Sequence changes in a minibinder against a Barnesiella DNA alkylation repair enzyme

The starting design is a 74-residue minibinder that lays its second and third helices against a DNA alkylation repair enzyme from Barnesiella. All structures and binding changes here are computed predictions, not measurements.

Target sequence: MNGIVSQNMRNLGANYKINFGLTLPLLKKIAEEIPADAQLANALWNDTAVRESMMLAPMLYPADEFNEDEAEKWVTNMPNIEIADICCKSLFRRLRFAPRKALSWSLSDKMIRQYTGLQLATAWLIDHHEINDISIFEQIADIALKKVADPNVNLAFPAVNYLKQAMHHDKLSVYILSNSKNSFENNELYSNLFDELNQEKELFKEFSRYDSN

Starting binder sequence: SLTPKQTYLKKFEETLEKEKDEVDEETYEAMVETYELFAEHMHENFDDDDTENRELIDKALKIIFLIALAAFVN

Predicted structure:
Amino acid sequence: MNGIVSQNMRNLGANYKINFGLTLPLLKKIAEEIPADAQLANALWNDTAVRESMMLAPMLYPADEFNEDEAEKWVTNMPNIEIADICCKSLFRRLRFAPRKALSWSLSDKMIRQYTGLQLATAWLIDHHEINDISIFEQIADIALKKVADPNVNLAFPAVNYLKQAMHHDKLSVYILSNSKNSFENNELYSNLFDELNQEKELFKEFSRYDSN
Amino acid sequence: SLTPKQTYLKKFEETLEKEKDEVDEETYEAMVETYELFAEHMHENFDDDDTENRELIDKALKIIFLIALAAFVN
Repeated sequence: MNGIVSQNMRNLGANYKINFGLTLPLLKKIAEEIPADAQLANALWNDTAVRESMMLAPMLYPADEFNEDEAEKWVTNMPNIEIADICCKSLFRRLRFAPRKALSWSLSDKMIRQYTGLQLATAWLIDHHEINDISIFEQIADIALKKVADPNVNLAFPAVNYLKQAMHHDKLSVYILSNSKNSFENNELYSNLFDELNQEKELFKEFSRYDSN
Repeated sequence: SLTPKQTYLKKFEETLEKEKDEVDEETYEAMVETYELFAEHMHENFDDDDTENRELIDKALKIIFLIALAAFVN
């Protein structure tokens, strides 16, 4: 095989060369035995040929050392949606600046960056009961509403995912349902979404009622 | 005197020899294929001449080696 084929495979950048096939629970157990270390996490992140190396990296980076410049470097080099999800859940949602990055990344015209922004917003809402700056999450909801019909499932899915999670937050749910009511009633795709969002809100209310009792 | 690359390639080779008679032929062939990918990866992505970062490289390669072992045990 000549250098042109090898170069093209490397230029794609999204595909791992080595996939050991370890499950996420097993990798989390391995990470528990490794002290958090920013230099080590970056070395593993930069080893882009190995799936599990990149999965471990966000688990080992100390959140209090991970600044905005580093977050921009990582999202710029985000290889795929699997790693984006792990980064959001294991590292990004713990950052003080996470809501601002979720918004700015969600505004990107680059699919993987926009995907990561929407998933970060969702992971953040799962992990935080109160929202200090609801305007950020309202703007993300406006972006998500435009993306629910996107032909790329990697934008439509995280958009719907965010809107459903937002139903668990009273003020945000009122914003979304009020601002989209006319569109929901005039378009079959959005009418089905409106029904799904109301169902999600009701299921969450029933869950909270049982939990309280 | 062994570099980090030589160290973990040797450890992987020792694991292959230990497991040859302990696993079926199909499993052993998968282990050999994984070794070949690991060796190629090590050659392409880690520089034996980078003495400034030797300790960091050793830690990273140790972790990648442990990942590979976990794949065979499970």

On binder helix 2, Thr34 rests on target Phe20 and Leu37 on target Ile18. Binder His41 touches target Ile18 and Val50 and hydrogen-bonds to Asp47, while binder Glu44 forms a salt bridge with target Lys17. On helix 3, Leu56 and Ile63 cover the area around target Leu40, and Ile67 meets target Phe20, Leu22, Glu52 and Leu56. Binder Ala68 and Ala71 lie against target Phe20, and Ala70 against target Leu22. Each variant is made from, and compared with, the best design so far, called the parent.

Is the variant with phenylalanine in place of Ile67 predicted to be a stronger binder? Yes, far stronger, and it becomes the parent. The ring keeps isoleucine's contacts and also reaches target Leu27 and Ser53, which suggests that it fills this largely hydrophobic pocket more completely. Nearby, binder His41 settles against target Asp47, and binder Ile64 against target Phe20.

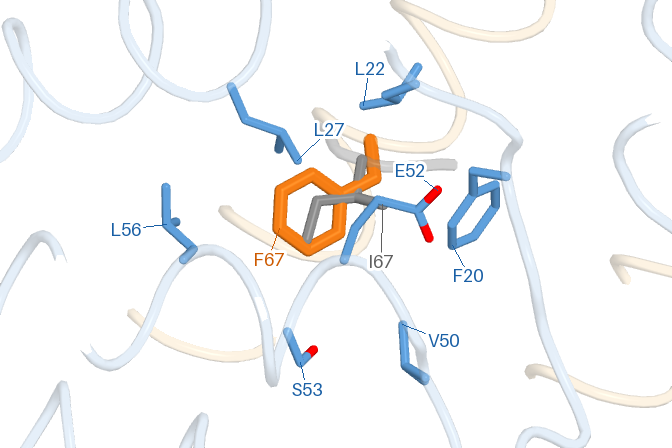
Phenylalanine (orange) in place of Ile67 (gray), with the old binder laid onto the new pose and target residues including Phe20, Leu27 and Ser53 in blue. Here and below, any dashes link polar atoms that lie close in one sampled model; the description keeps to bonds found in a majority of the models.

Is leucine in place of Ala71 likely to strengthen binding? No, it is predicted to weaken it greatly. Alanine near the end of helix 3 sits against target Phe20, whereas leucine loses that contact and touches target Val5. There may be room for little more than a methyl group beside the ring.

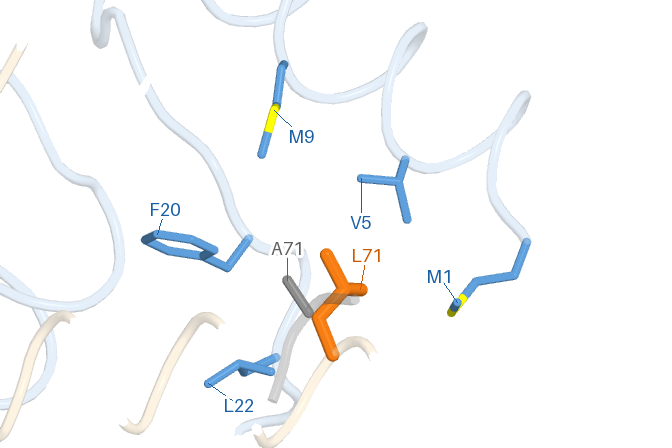
Leucine in place of Ala71, with target Val5, Phe20 and Leu22.

What does methionine in place of Leu37 do to target engagement? The prediction shows little change, so leucine stays. The longer, flexible side chain keeps the helix 2 contact with target Ile18 and adds Asn2 and Val5, but reaching the target's N-terminal stretch brings no evident benefit.

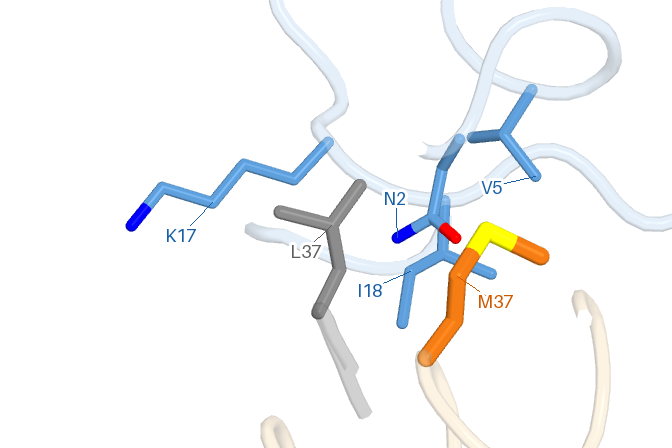
Methionine in place of Leu37, with target Asn2, Val5, Lys17 and Ile18.

With leucine in place of Phe67, how well does the binder bind? Less well than the parent, by prediction. Leucine gives up target Leu27 and Ser53 and falls back to the contacts isoleucine made. Hydrophobic character alone seems a poor substitute for the ring's reach.

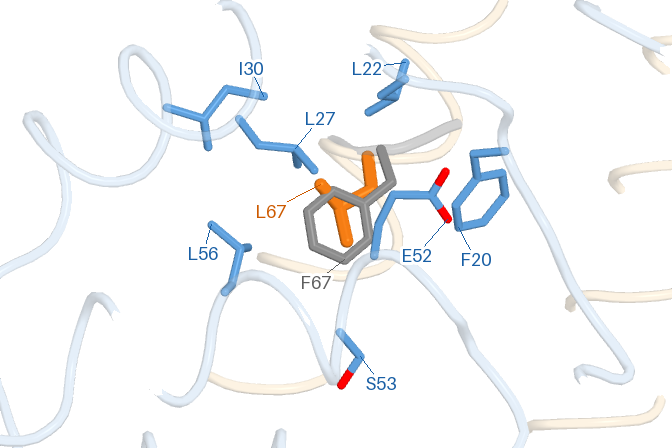
Leucine in place of Phe67, with target Phe20, Leu27, Ser53 and Leu56.

Will the target be bound less tightly with leucine in place of Ile63? Yes, modelled binding is looser. This helix 3 residue still touches target Ile34, Leu40 and Leu44 and even adds target Leu56, but the binder shifts its position. The side chains are isomers, so the different branching is a plausible cause.

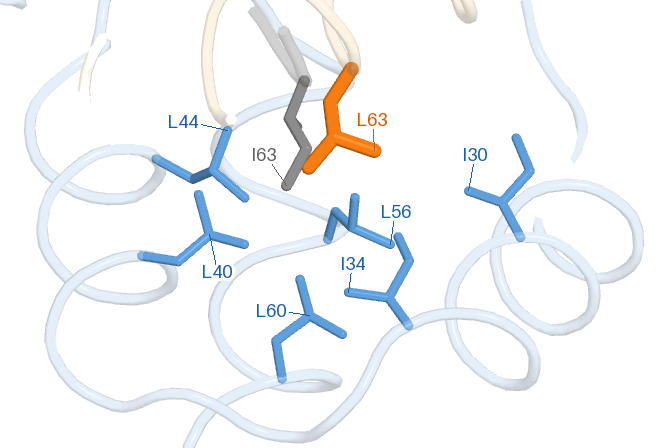
Leucine in place of Ile63, with target Ile34, Leu40, Leu44 and Leu56.

Does predicted binding rise with phenylalanine in place of Ala71? No, it falls sharply. The ring keeps target Phe20 and reaches Met1, and binder Glu40 gains a salt bridge to target Lys17. However, binder His41 no longer presses against target Asp47, as also happens with leucine here. Both large replacements fare badly, which supports the idea that this spot needs a small residue.

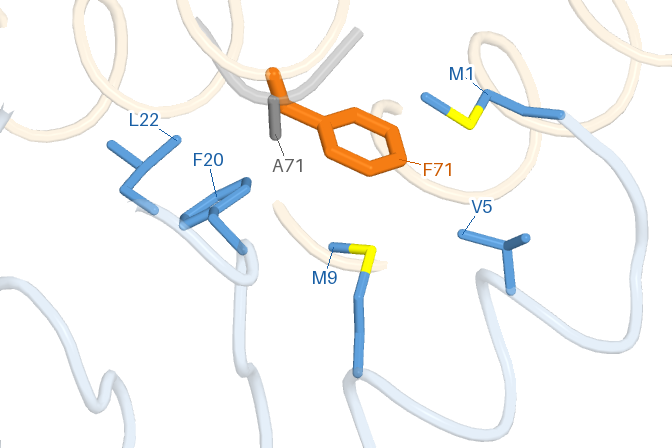
Phenylalanine in place of Ala71, with target Met1, Val5 and Phe20.

Is the variant with tryptophan in place of Phe67 expected to be a stronger binder? No, a far weaker one. The binder can no longer be placed reliably on the target, so its contacts cannot be read. The double ring may be too bulky for the pocket that accepts phenylalanine.

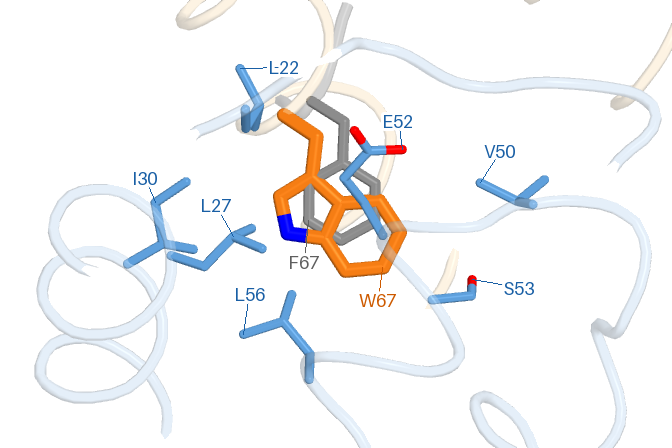
Tryptophan in place of Phe67, with target Leu22, Leu27, Ile30 and Leu56.

Is leucine in place of Ala68 likely to strengthen binding? No, computed binding weakens. Both side chains touch target Phe20 from helix 3, so the contacts do not explain the loss.

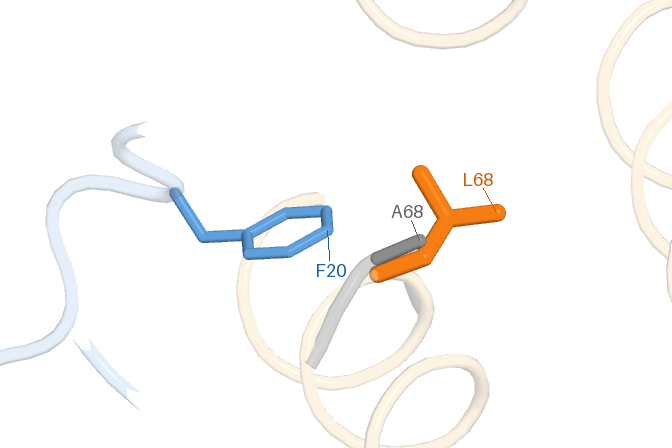
Leucine in place of Ala68, with target Phe20.

What happens to target engagement with valine in place of Phe67 and proline in place of Ala70? It is predicted to be much weaker, and no dependable bound arrangement emerges. Valine probably underfills the pocket, while proline, replacing an alanine that lay on target Leu22, lacks a backbone hydrogen-bond donor and could distort helix 3. Either mutation or both may be responsible.

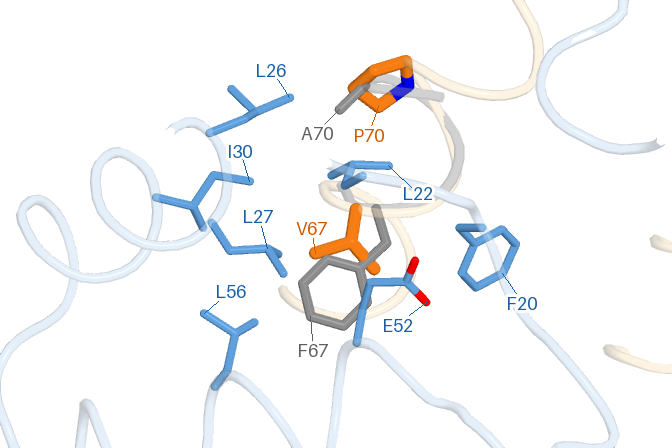
Valine in place of Phe67 and proline in place of Ala70, with target Phe20, Leu22, Leu26 and Leu27.

With tyrosine in place of Ile64, how well does the binder bind? About as well as before in the prediction, so the parent stands. This helix 3 position leaves target Phe20, lies against Leu44 and Ser53, and hydrogen-bonds to Asp47 and Ser53. Binder Ile63 and Ala70 also gain target Leu56 and Leu26, respectively. The gains may only offset the lost contact and the cost of taking polar groups out of water.

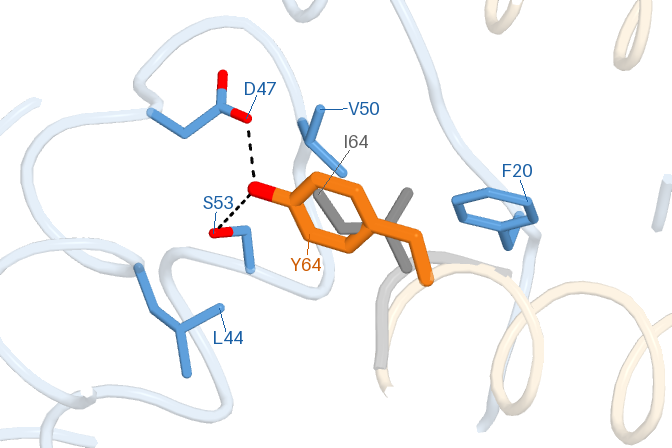
Tyrosine in place of Ile64, with target Phe20, Leu44, Asp47 and Ser53.

Will the target be bound less tightly with phenylalanine in place of Ala68? No, predicted binding is tighter, and the mutation is carried forward. Its partner is still target Phe20, but binder Phe38 now meets target Ile18, binder Glu40 pairs with target Lys17, and binder Ile63 reaches target Leu56. Since leucine does worse here, the gain may reflect a fit between aromatic rings more than added bulk.

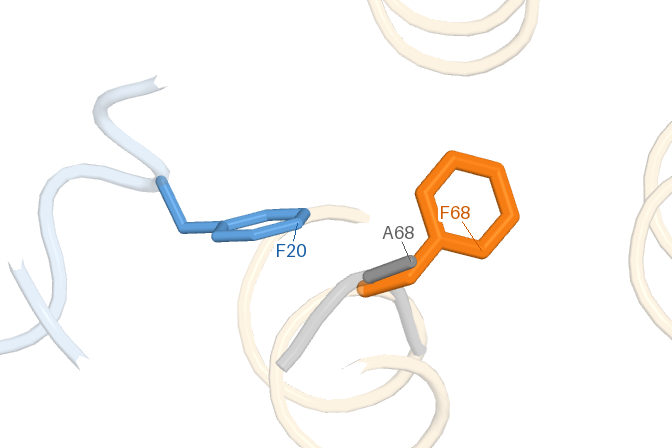
Phenylalanine in place of Ala68, with target Phe20.

Does computed binding rise with glutamate in place of Ala30? No, it stays about flat, and alanine is retained. This helix 2 alanine has no consistent partner, and glutamate only grazes target Asn2, probably leaving its charge in water.

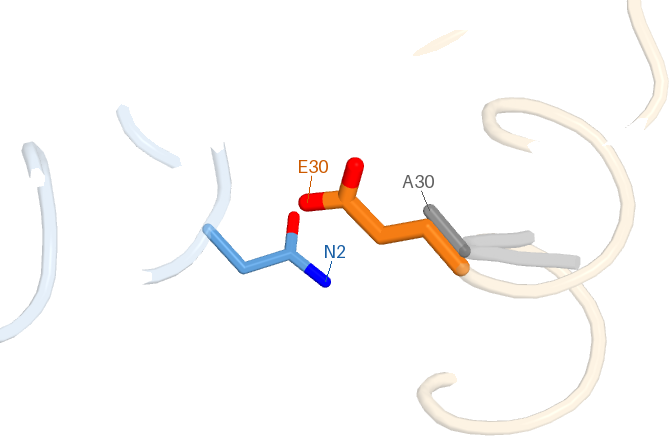
Glutamate in place of Ala30, with target Asn2.

Is the variant with threonine in place of Phe38 predicted to be a stronger binder? Yes, stronger, and it becomes the parent. Phenylalanine on helix 2 leaned on target Ile18, whereas threonine only brushes Ile18 and Phe20. Binder Phe67 now also touches target Val50, so removing bulk may let the neighbouring helix seat better.

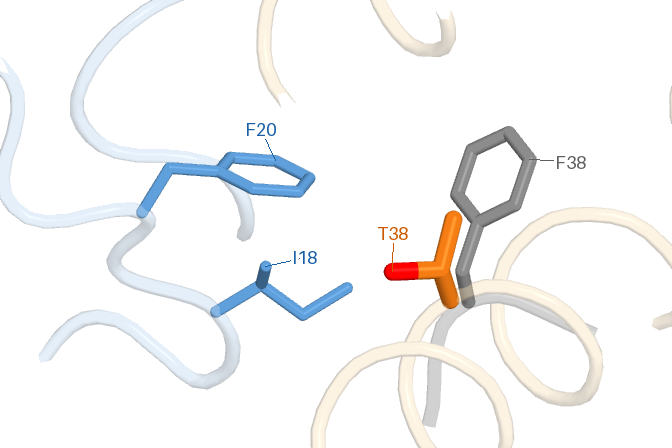
Threonine in place of Phe38, with target Ile18 and Phe20.

Are lysines in place of His41 and Glu44 likely to strengthen binding? No, they are predicted to weaken it severely. Neither lysine holds a lasting contact, so helix 2 loses histidine's hold on target Ile18, Asp47 and Val50 and glutamate's salt bridge to target Lys17. The binder shifts, also parting its Glu40 from target Lys17, its Lys59 from target Asp37 and its Ile64 from target Phe20. Repulsion from Lys17 is plausible, though the two mutations' effects cannot be separated.

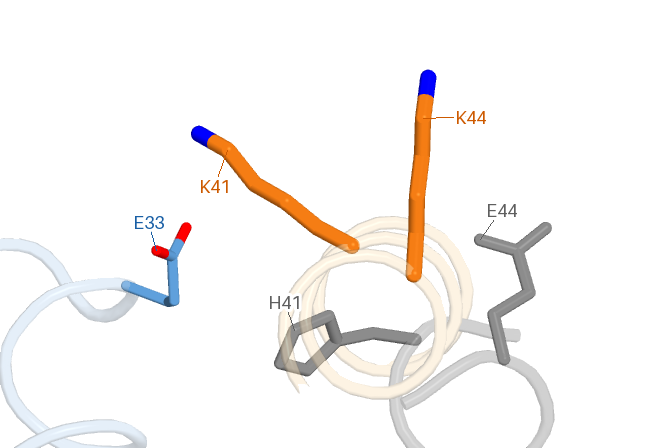
Lysines in place of His41 and Glu44, with target Glu33 and the old binder laid onto the new pose.

What does serine in place of Ala70 do to target engagement? Little change is expected, and alanine stays. Both small side chains rest on target Leu22, and the added hydroxyl appears to contribute little.

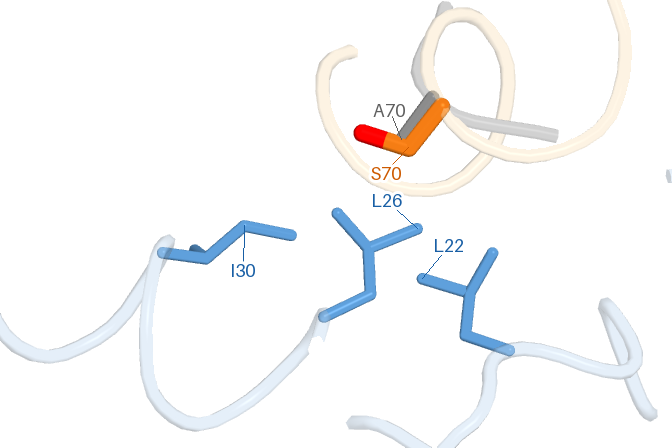
Serine in place of Ala70, with target Leu22, Leu26 and Ile30.

With isoleucine in place of Ala60 and tyrosine in place of Ile64, how well does the binder bind? Better than the parent, as modelled, and both helix 3 mutations are kept. Alanine only skimmed target Leu40, and isoleucine skims Leu40 and Ala43. Tyrosine trades target Phe20 for contact with Val50 and a hydrogen bond to Asp47. Binder Lys59 gains target Leu40, and binder Leu66 and Phe67 gain target Ile30, although Phe67 leaves Val50. Tyrosine alone is neutral in an earlier parent and isoleucine is never tried alone, so neither can take the credit.

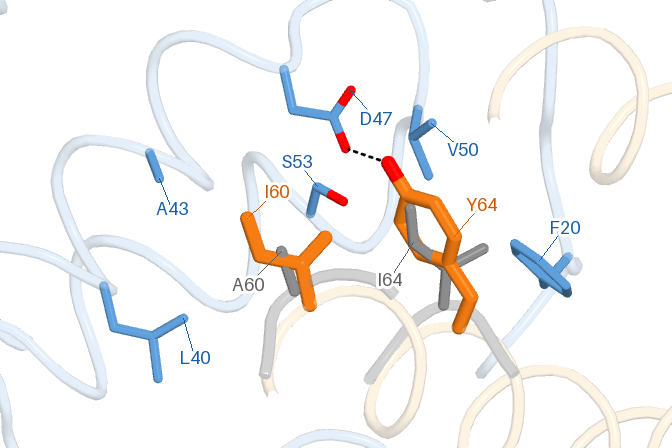
Isoleucine in place of Ala60 and tyrosine in place of Ile64, with target Leu40, Ala43, Asp47 and Val50.

Will the target be bound less tightly with leucine in place of Thr51? No, predicted binding is about equally tight, and threonine remains. The position lies in a binder loop, where neither side chain consistently reaches the target.

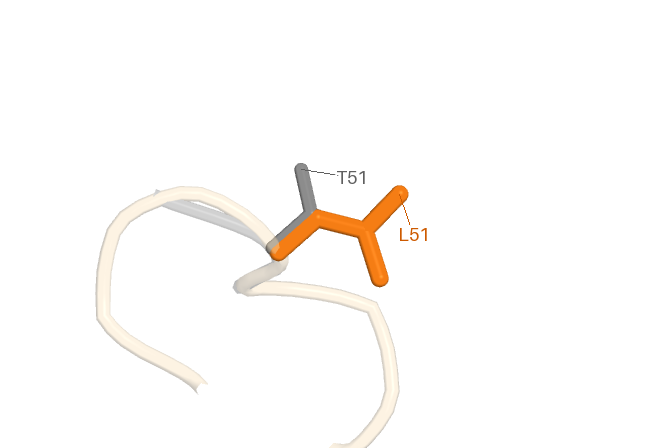
Leucine in place of Thr51, with no target residue close enough to draw.

The best design overall carries threonine in place of Phe38, isoleucine in place of Ala60, tyrosine in place of Ile64, and phenylalanines in place of Ile67 and Ala68. It is predicted to bind far better than the starting design, with a confidently modelled interface.

Final binder sequence: SLTPKQTYLKKFEETLEKEKDEVDEETYEAMVETYELTAEHMHENFDDDDTENRELIDKILKIYFLFFLAAFVN

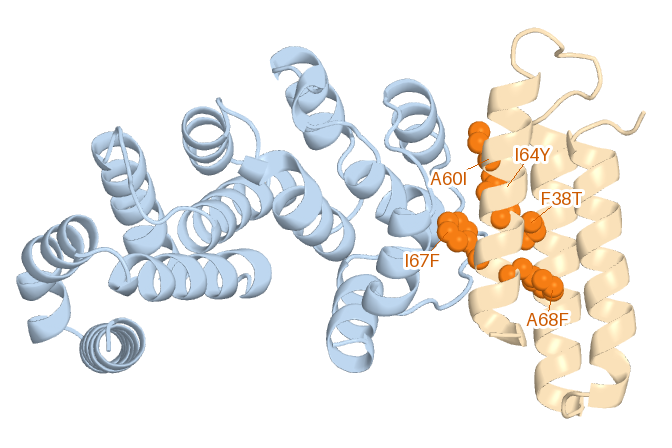
The final complex, with the target pale blue, the binder pale orange and the side chains that differ from the start as orange spheres.

For this target, the predictions favor a closely fitted, largely hydrophobic face on binder helix 3. Phenylalanine at 67 suits the pocket lined by target Phe20, Leu22, Leu27, Ile30 and Leu56. Against target Phe20, they prefer an aromatic ring at 68 and a small alanine at 71. They also favor isoleucine at 63 and the pairing of Ile60 with Tyr64, and accept alanine or serine at 70. On helix 2, they favor threonine over phenylalanine at 38, leucine or methionine at 37, and keeping His41 and Glu44 as polar partners for target Asp47 and Lys17.

The predictions argue against tryptophan or aliphatic residues at 67, leucine at 63 or 68, bulk at 71, the combination of Val67 with Pro70, and lysines at both 41 and 44.